# Shaping a nanobody against a Lactococcus helix-turn-helix regulator

The target is a helix-turn-helix transcriptional regulator from Lactococcus, or possibly one domain of it.

Target sequence: MHKNRLKEIRLEKGLTQKQLAQSLEVSPQMVLSWEKGLRNPKESTLEKIANALDVPVDYLTGKIYQIDLTVYEPSEDDIRAVKELIDNYFKKRKK

Starting nanobody: EVQLVESGGGVVQPGGSLRLSCVASRILFSLSSMAWYRQTPGNQRDWLATILPRGSTFYADSVKGRFTVSRDNAKNTVYLQMNSLRPEDTALYYCRDMYHGYWGQGTLVTVSS

Folding the sequences together gives this model.
């Protein structure tokens, strides 16, 4: 797990290090150390972090890719259109 | 334009309960984290609780066990259930859209005899 995945996801969810740490019953310094890669959470701790952030563990650990569209302030119609573009791109690429 | 409208504030005796509501418009509410803050005169706004799009909740120590945040994505509404209210809970209560940083206008809660 790279440090930016945890920080990126925490910020996407609108949480401070202190707020996340309180939920996980750890110090804010522990959350910082995880984000910087100075300490690596064990698998059970990764599951707790992922559950607290409402994301799959595979997203937290970088095993899956996701695209964050929230910065574009998309409507539901915008999201649907983007999904169709993505599907069409990869469908053509497989040829 | 995004609007956040809080309601449900009022005057209540110590030990009482109130439920605040915040109705959001023109955002992807189901994708946005929502938070509650409160403010007393002369002080910064204090964070109380956050609820993630899928329902995970986070609380400040000062309100944990007494306040409960919840959301109804079909109604674009976030709630704050406040139990065991104390005089020090008297404040102007705000909801916030944590993605865009928008604030509501606030609803006043007064806890007094």
């Amino acid at each position: 797990m790279h440090k930016n995945r945890l920080k990126e996801i925490r910020l996407e969810k609108g949480l401070t290090q202190k707020q996340l740490a309180q939920s996980l019953e750890v110090s804010p310094q522990m959350v910082l150390s995880w984000e910087k890669g100075l300490r690596n959470p064990k698998e059970s701790t990764l599951e707790k972090i992922a559950n607290a952030l409402d994301v799959p563990v595979d997203y937290l650990t970088g095993k899956i890719y996701q695209i964050d569209l929230t910065v574009y302030e998309p409507s539901e119609d915008d999201i649907r259109a983007v999904k169709e573009l993505i599907d069409n791109y990869f469908k053509k690429r497989k040829k | 334009e995004v609007q956040l409208v809080e309601s449900g504030g009022g005057v209540v005796q110590p030990g009482g309960s109130l439920r605040l509501s915040c109705v959001a418009s023109r955002i992807l509410f189901s994708l946005s984290s929502m938070a509650w803050y409160r403010q007393t005169p002369g002080n910064q706004r204090d964070w109380l609780a956050t609820i993630l799009p899928r329902g995970s909740t986070f609380y400040a120590d000062s309100v944990k066990g007494r306040f409960t945040v919840s959301r109804d994505n079909a109604k674009n509404t976030v709630y704050l259930q406040m139990n065991s209210l104390r005089p020090e809970d008297t404040a102007l209560y705000y909801c916030r859209d944590m993605y865009h940083g928008y604030w509501g206008q606030g609803t006043l809660v007064t806890v007094s005899s």

Numbering runs sequentially along each chain, not by an antibody scheme. All structures and outcomes here are computed predictions, untested by experiment.

At the start, the binder's CDR2 loop covers target Leu15, Ala52 and Leu53, a nonpolar patch beside target Asp54. CDR1 reaches target Lys13 and Pro74, while CDR3 lies near target Val71. Every replacement is in the binder.

## Step 1

We change leucine 28 to isoleucine, threonine 50 to arginine and serine 56 to alanine. Leu28 touches target Pro74, Thr50 touches target Leu15, and Ser56 hydrogen-bonds to target Asn51 and Asp54. Binding is expected to decrease relative to the start, which remains the running best. No reliable complex emerges, and the three effects cannot be separated.

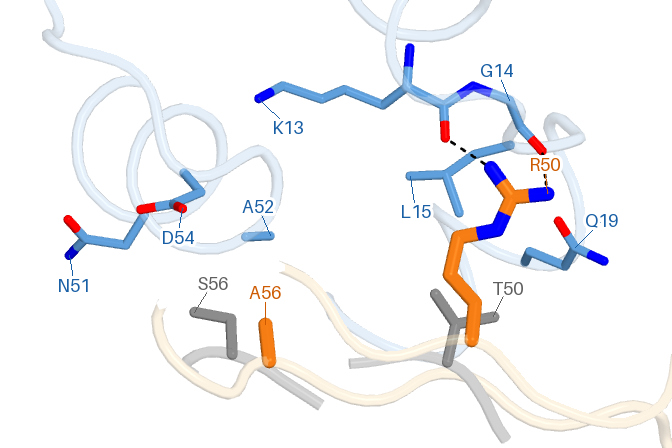
Threonine 50 to arginine and serine 56 to alanine near target Leu15 and Asp54, with old side chains gray, new ones orange and target residues blue. These views use one predicted model apiece and draw its polar contacts as dashes; the text counts only contacts that most of the models share.

## Step 2

Next come leucine 28 to valine, glycine 55 to leucine and tyrosine 59 to phenylalanine. Leu28 meets target Pro74, while Gly55 and Tyr59 graze target Asp54 and Gln22. Together they loosen predicted binding and are dropped. The pose is uncertain; losing glycine's flexibility may strain CDR2.

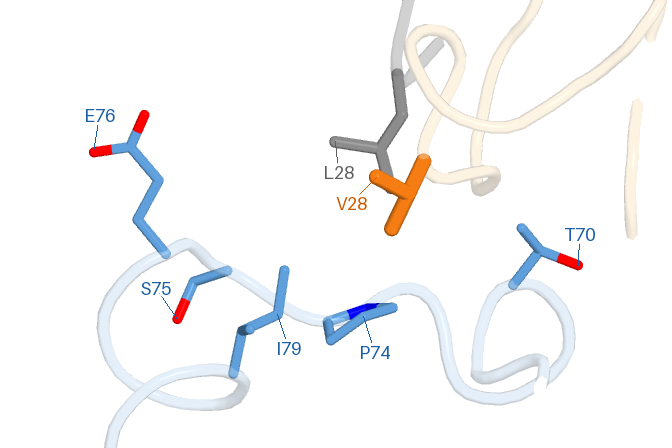
Leucine 28 to valine near target Pro74.

## Step 3

Leucine 28 to isoleucine is now made alone, at the contact with target Pro74. Predicted binding is enhanced, making this the running best. Ile28 has no lasting target contact, but binder Arg54 gains a salt bridge to target Asp68, so the benefit may be indirect. The loss in step 1 probably involved position 50 or 56.

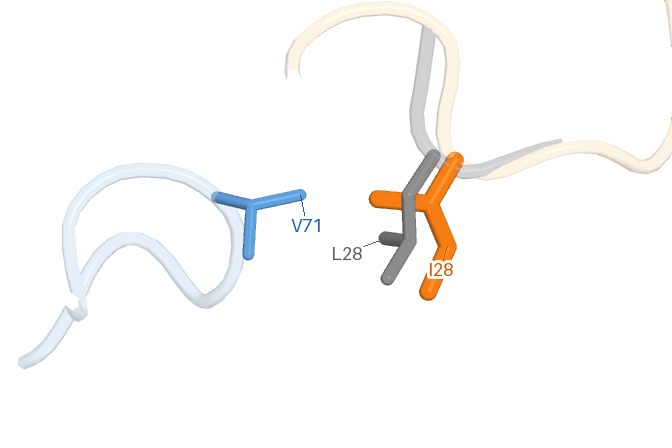
Leucine 28 to isoleucine near target Val71, with the old binder overlaid on the new pose.

## Step 4

This step combines isoleucine 28 to alanine, leucine 52 to isoleucine and serine 56 to aspartate. Ile28 has no steady partner, Leu52 rests against target Lys13, Leu53 and Asp54, and Ser56 hydrogen-bonds to that aspartate. The predicted result is a large loss, so the running best stands. No dependable pose forms, possibly because Asp56 repels target Asp54.

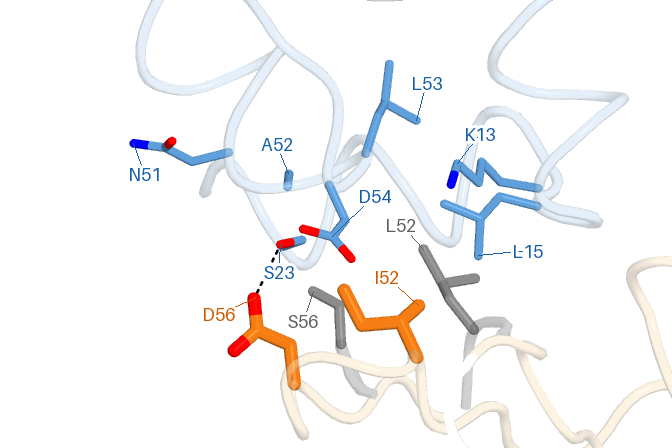
Leucine 52 to isoleucine and serine 56 to aspartate near target Lys13, Leu53 and Asp54.

## Step 5

Arginine 54 to tyrosine alters a residue that touches target Asp54 and pairs with target Asp68. The computed consequence for complex formation is a large loss, and arginine stays. The variant has no clear placement. A neutral ring cannot form a salt bridge and probably suits this acidic spot poorly.

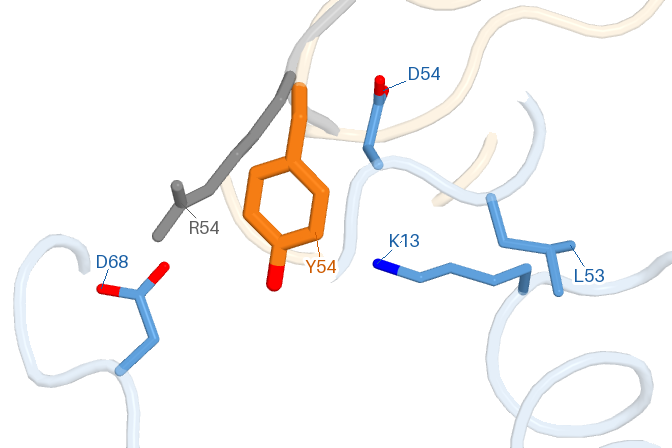
Arginine 54 to tyrosine, overlaid on the earlier pose near target Asp54 and Asp68.

## Step 6

Serine 56 to asparagine changes a hydrogen-bond partner of target Asp54. Binding is expected to increase, and the replacement is kept. Asn56 bonds to the backbone of target Asn51 and Ala52. Its longer, neutral amide plausibly reaches these groups more easily than a hydroxyl does.

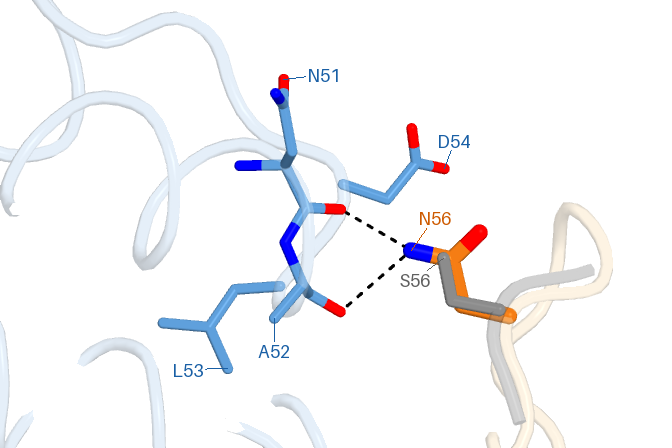
Serine 56 to asparagine near target Asn51, Ala52 and Asp54.

## Step 7

Phenylalanine 58 to histidine changes the ring lying against target Leu15, Ser23 and Ala52. It loosens modelled binding, so phenylalanine stays. His58 keeps those neighbors and hydrogen-bonds to target Ser23 and the target Ala52 backbone. Binder Asp61 gains a backbone bond to target Gln22, while Asn56 loses its bond to target Ala52. These contacts do not readily explain the loss: new hydrogen bonds need not mean a better design.

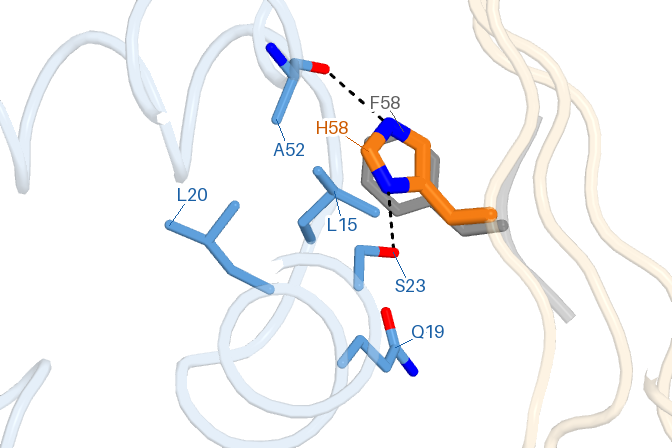
Phenylalanine 58 to histidine near target Leu15, Ser23 and Ala52.

## Step 8

In CDR1 we change isoleucine 27 to valine, leucine 31 to alanine and serine 33 to asparagine. Ile27 has no regular target contact, Leu31 touches target Val71 and Tyr72, and Ser33 bonds to the target Lys13 backbone. Predicted binding is greatly reduced, and the set is discarded. With no trustworthy pose, lost packing at 31 and crowding at 33 remain guesses.

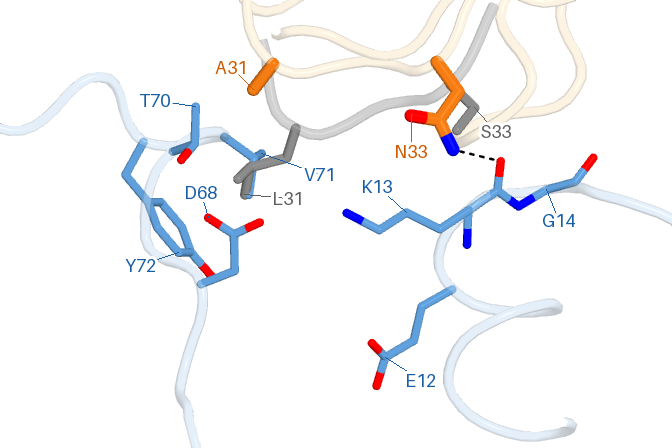
Leucine 31 to alanine and serine 33 to asparagine near target Lys13, Val71 and Tyr72.

## Step 9

The replacements are threonine 50 to tyrosine, asparagine 56 to tryptophan and tyrosine 59 to histidine. Thr50 touches target Leu15, Asn56 bonds to target Asn51 and Ala52, and the Tyr59 backbone bonds to target Gln22. The result is a large predicted loss, leaving the running best unchanged. The complex is unresolved; the two bulky new rings may not fit.

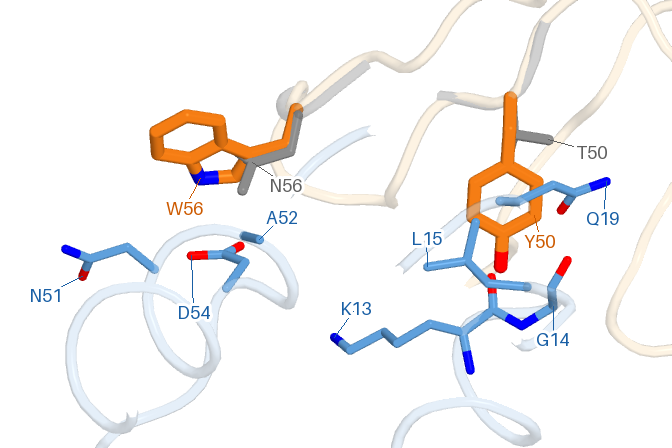
Asparagine 56 to tryptophan and threonine 50 to tyrosine, overlaid on the earlier pose near target Leu15 and Asn51.

## Step 10

We change serine 30 to tyrosine, asparagine 56 to histidine and phenylalanine 58 to aspartate. Ser30 touches target Val71, Asn56 bonds to the target backbone, and Phe58 covers target Leu15, Ser23 and Ala52. Complex formation is predicted to suffer heavily, and none is kept. No convincing pose appears, perhaps because burying a charge against leucine is costly.

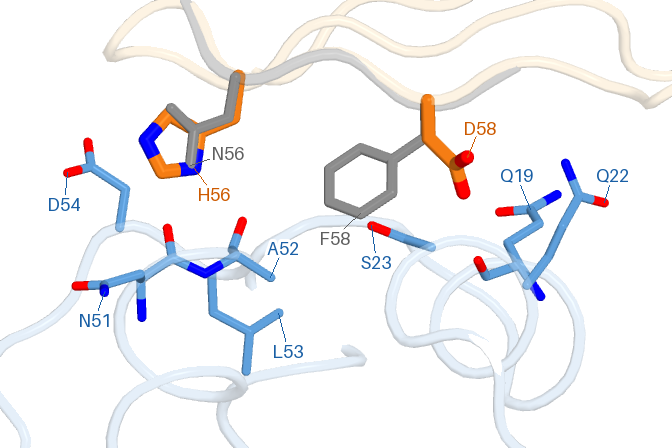
Asparagine 56 to histidine and phenylalanine 58 to aspartate, overlaid on the earlier pose near target Ser23 and Ala52.

## Step 11

Asparagine 56 to glycine comes with methionine 98 to asparagine and tyrosine 99 to arginine. Asn56 bonds to the target backbone, Met98 touches target Gly14, and Tyr99 now lacks a steady partner. Binding is expected to decrease sharply, so the running best holds. The pose is unreliable; losing the amide at 56 or the packing at 98 could contribute.

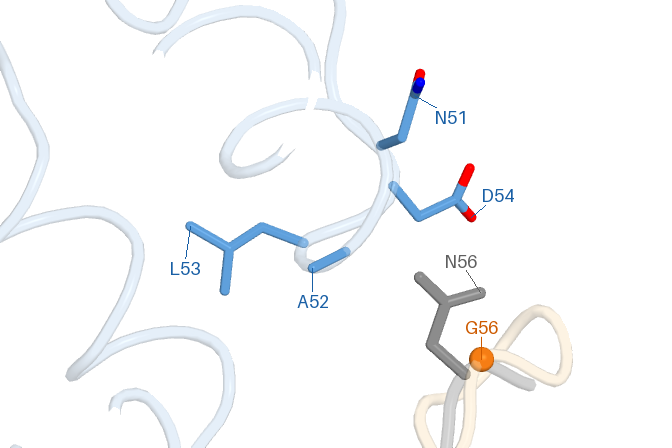
Asparagine 56 to glycine near target Asn51 and Ala52.

## Step 12

Here we change serine 30 to alanine, leucine 31 to proline and tyrosine 99 to arginine. Ser30 and Leu31 touch target Val71, Leu31 also meets target Tyr72, and Tyr99 has no stable contact. The combination tightens predicted binding and becomes the running best. Ala30 stays against target Val71, and Pro31 rests on target Tyr72, which Arg99 only brushes. Proline may stiffen CDR1 usefully, but no replacement can be credited alone.

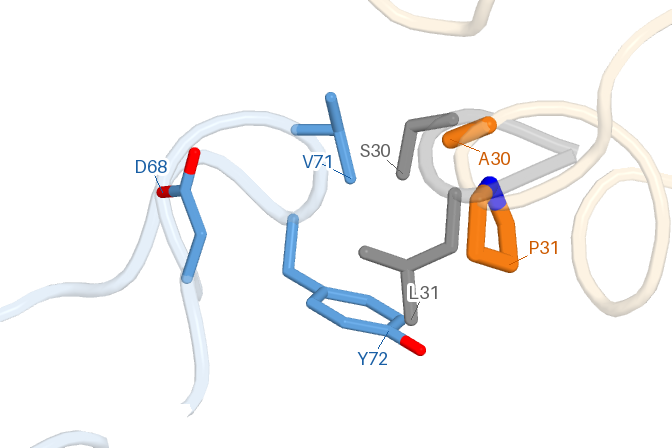
Leucine 31 to proline and serine 30 to alanine near target Val71 and Tyr72.

## Step 13

Next are serine 33 to aspartate, proline 53 to leucine and tyrosine 59 to asparagine. Ser33 bonds to the target Lys13 backbone, while Pro53 and Tyr59 skim target Val71 and Gln22. Modelled binding is much reduced, and all are dropped. No pose is well supported. If serine donates its hydrogen bond, charged aspartate would be a poor substitute.

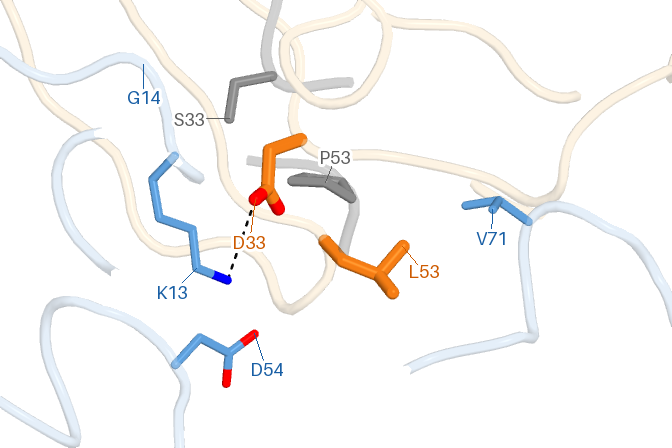
Serine 33 to aspartate and proline 53 to leucine near target Lys13 and Val71.

## Step 14

Leucine 52 to tyrosine changes the side chain against target Lys13 and Leu53. The computed result is a large loss in binding, and leucine stays. The variant cannot be placed reliably, suggesting that this space is too tight for a long, polar-tipped ring.

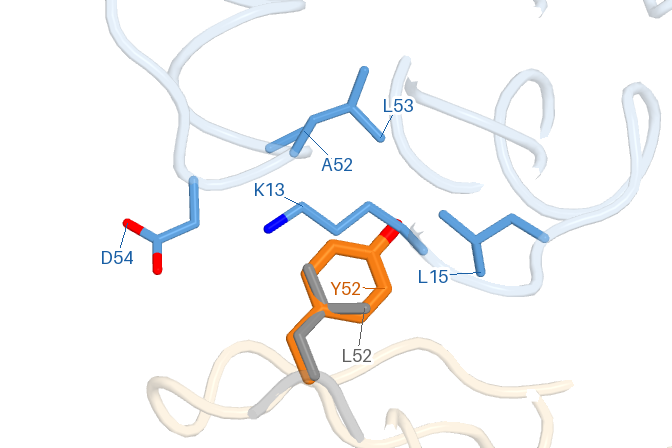
Leucine 52 to tyrosine, overlaid on the earlier pose near target Lys13 and Leu53.

## Step 15

Threonine 50 to proline alters a contact with target Leu15. The predicted consequence is much weaker association, so threonine remains. No credible complex forms. Proline lacks a backbone NH and may distort the strand leading into CDR2.

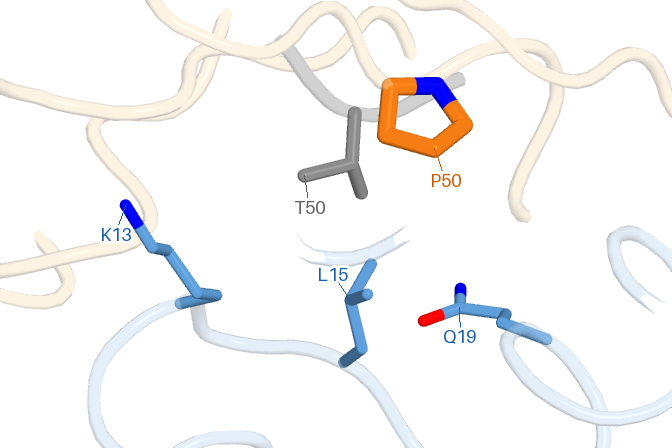
Threonine 50 to proline near target Leu15.

## Step 16

We change isoleucine 28 to phenylalanine, arginine 54 to lysine and phenylalanine 58 to histidine. Ile28 has no steady partner, Arg54 touches target Val71 and forms salt bridges with target Asp54 and Asp68, and Phe58 meets target Leu15 and Ser23. Binding is expected to increase, and all three are kept.

Phe28 makes no lasting contact, while Lys54 retains the bridge to target Asp68. His58 repeats its contacts from step 7, with the same bond gained at binder Asp61 and lost at Asn56. Since histidine alone was unfavorable there, the gain may depend on its companions or on the replacements from step 12. The contacts do not settle this.

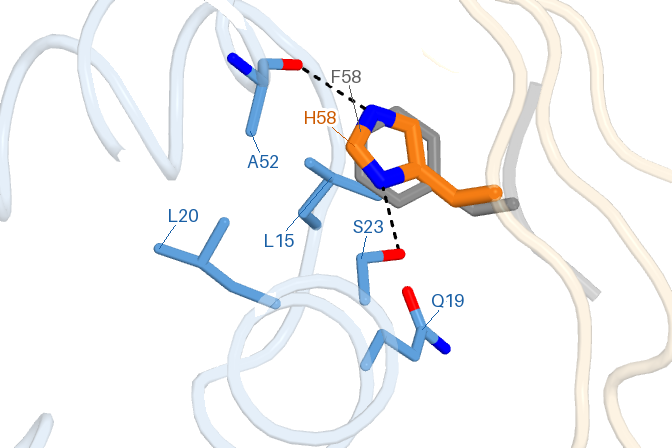
Phenylalanine 58 to histidine beside target Leu15, Ser23 and Ala52.

## What this target wants

The best design comes from step 16 and is predicted to bind far better than the start, with a confidently modelled interface. It carries Phe28, Ala30, Pro31, Lys54, Asn56, His58 and Arg99.

Final sequence: EVQLVESGGGVVQPGGSLRLSCVASRIFFAPSSMAWYRQTPGNQRDWLATILPKGNTHYADSVKGRFTVSRDNAKNTVYLQMNSLRPEDTALYYCRDMRHGYWGQGTLVTVSS

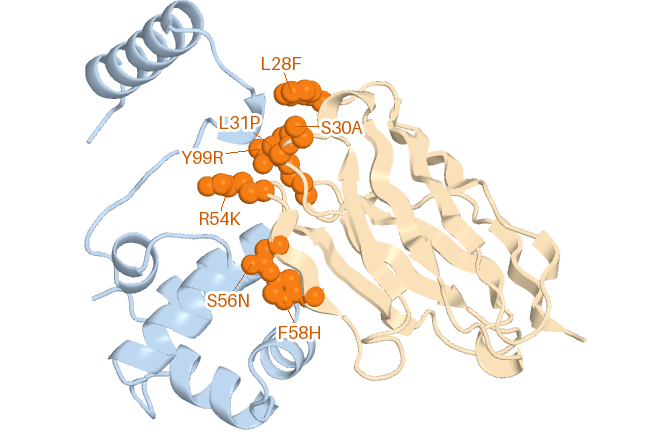
The final complex, with the target pale blue, the binder pale orange and side chains that differ from the start as orange spheres.

The predictions favor an interface centered on CDR2. Binder position 54 suits a positive charge, arginine or lysine, facing target Asp68, and position 56 suits asparagine, bonding to the target backbone at Asn51. Modestly sized Thr50 and Leu52 cover target Leu15, Lys13 and Leu53. Position 58 suits an aromatic ring, with histidine favored only in combination.

Around this core, binder Ser33 bonds to the target Lys13 backbone, compact Ala30 and Pro31 meet target Val71 and Tyr72, and Met98 touches target Gly14. Framework Trp47 and Asp61 meet target Gln19 and Gln22.

The predictions most clearly disfavor tyrosine at binder positions 52 or 54 and proline at 50. Aspartate at 33, 56 or 58 and bulky residues at 50 or 56 also look risky, though that evidence comes only from combined replacements.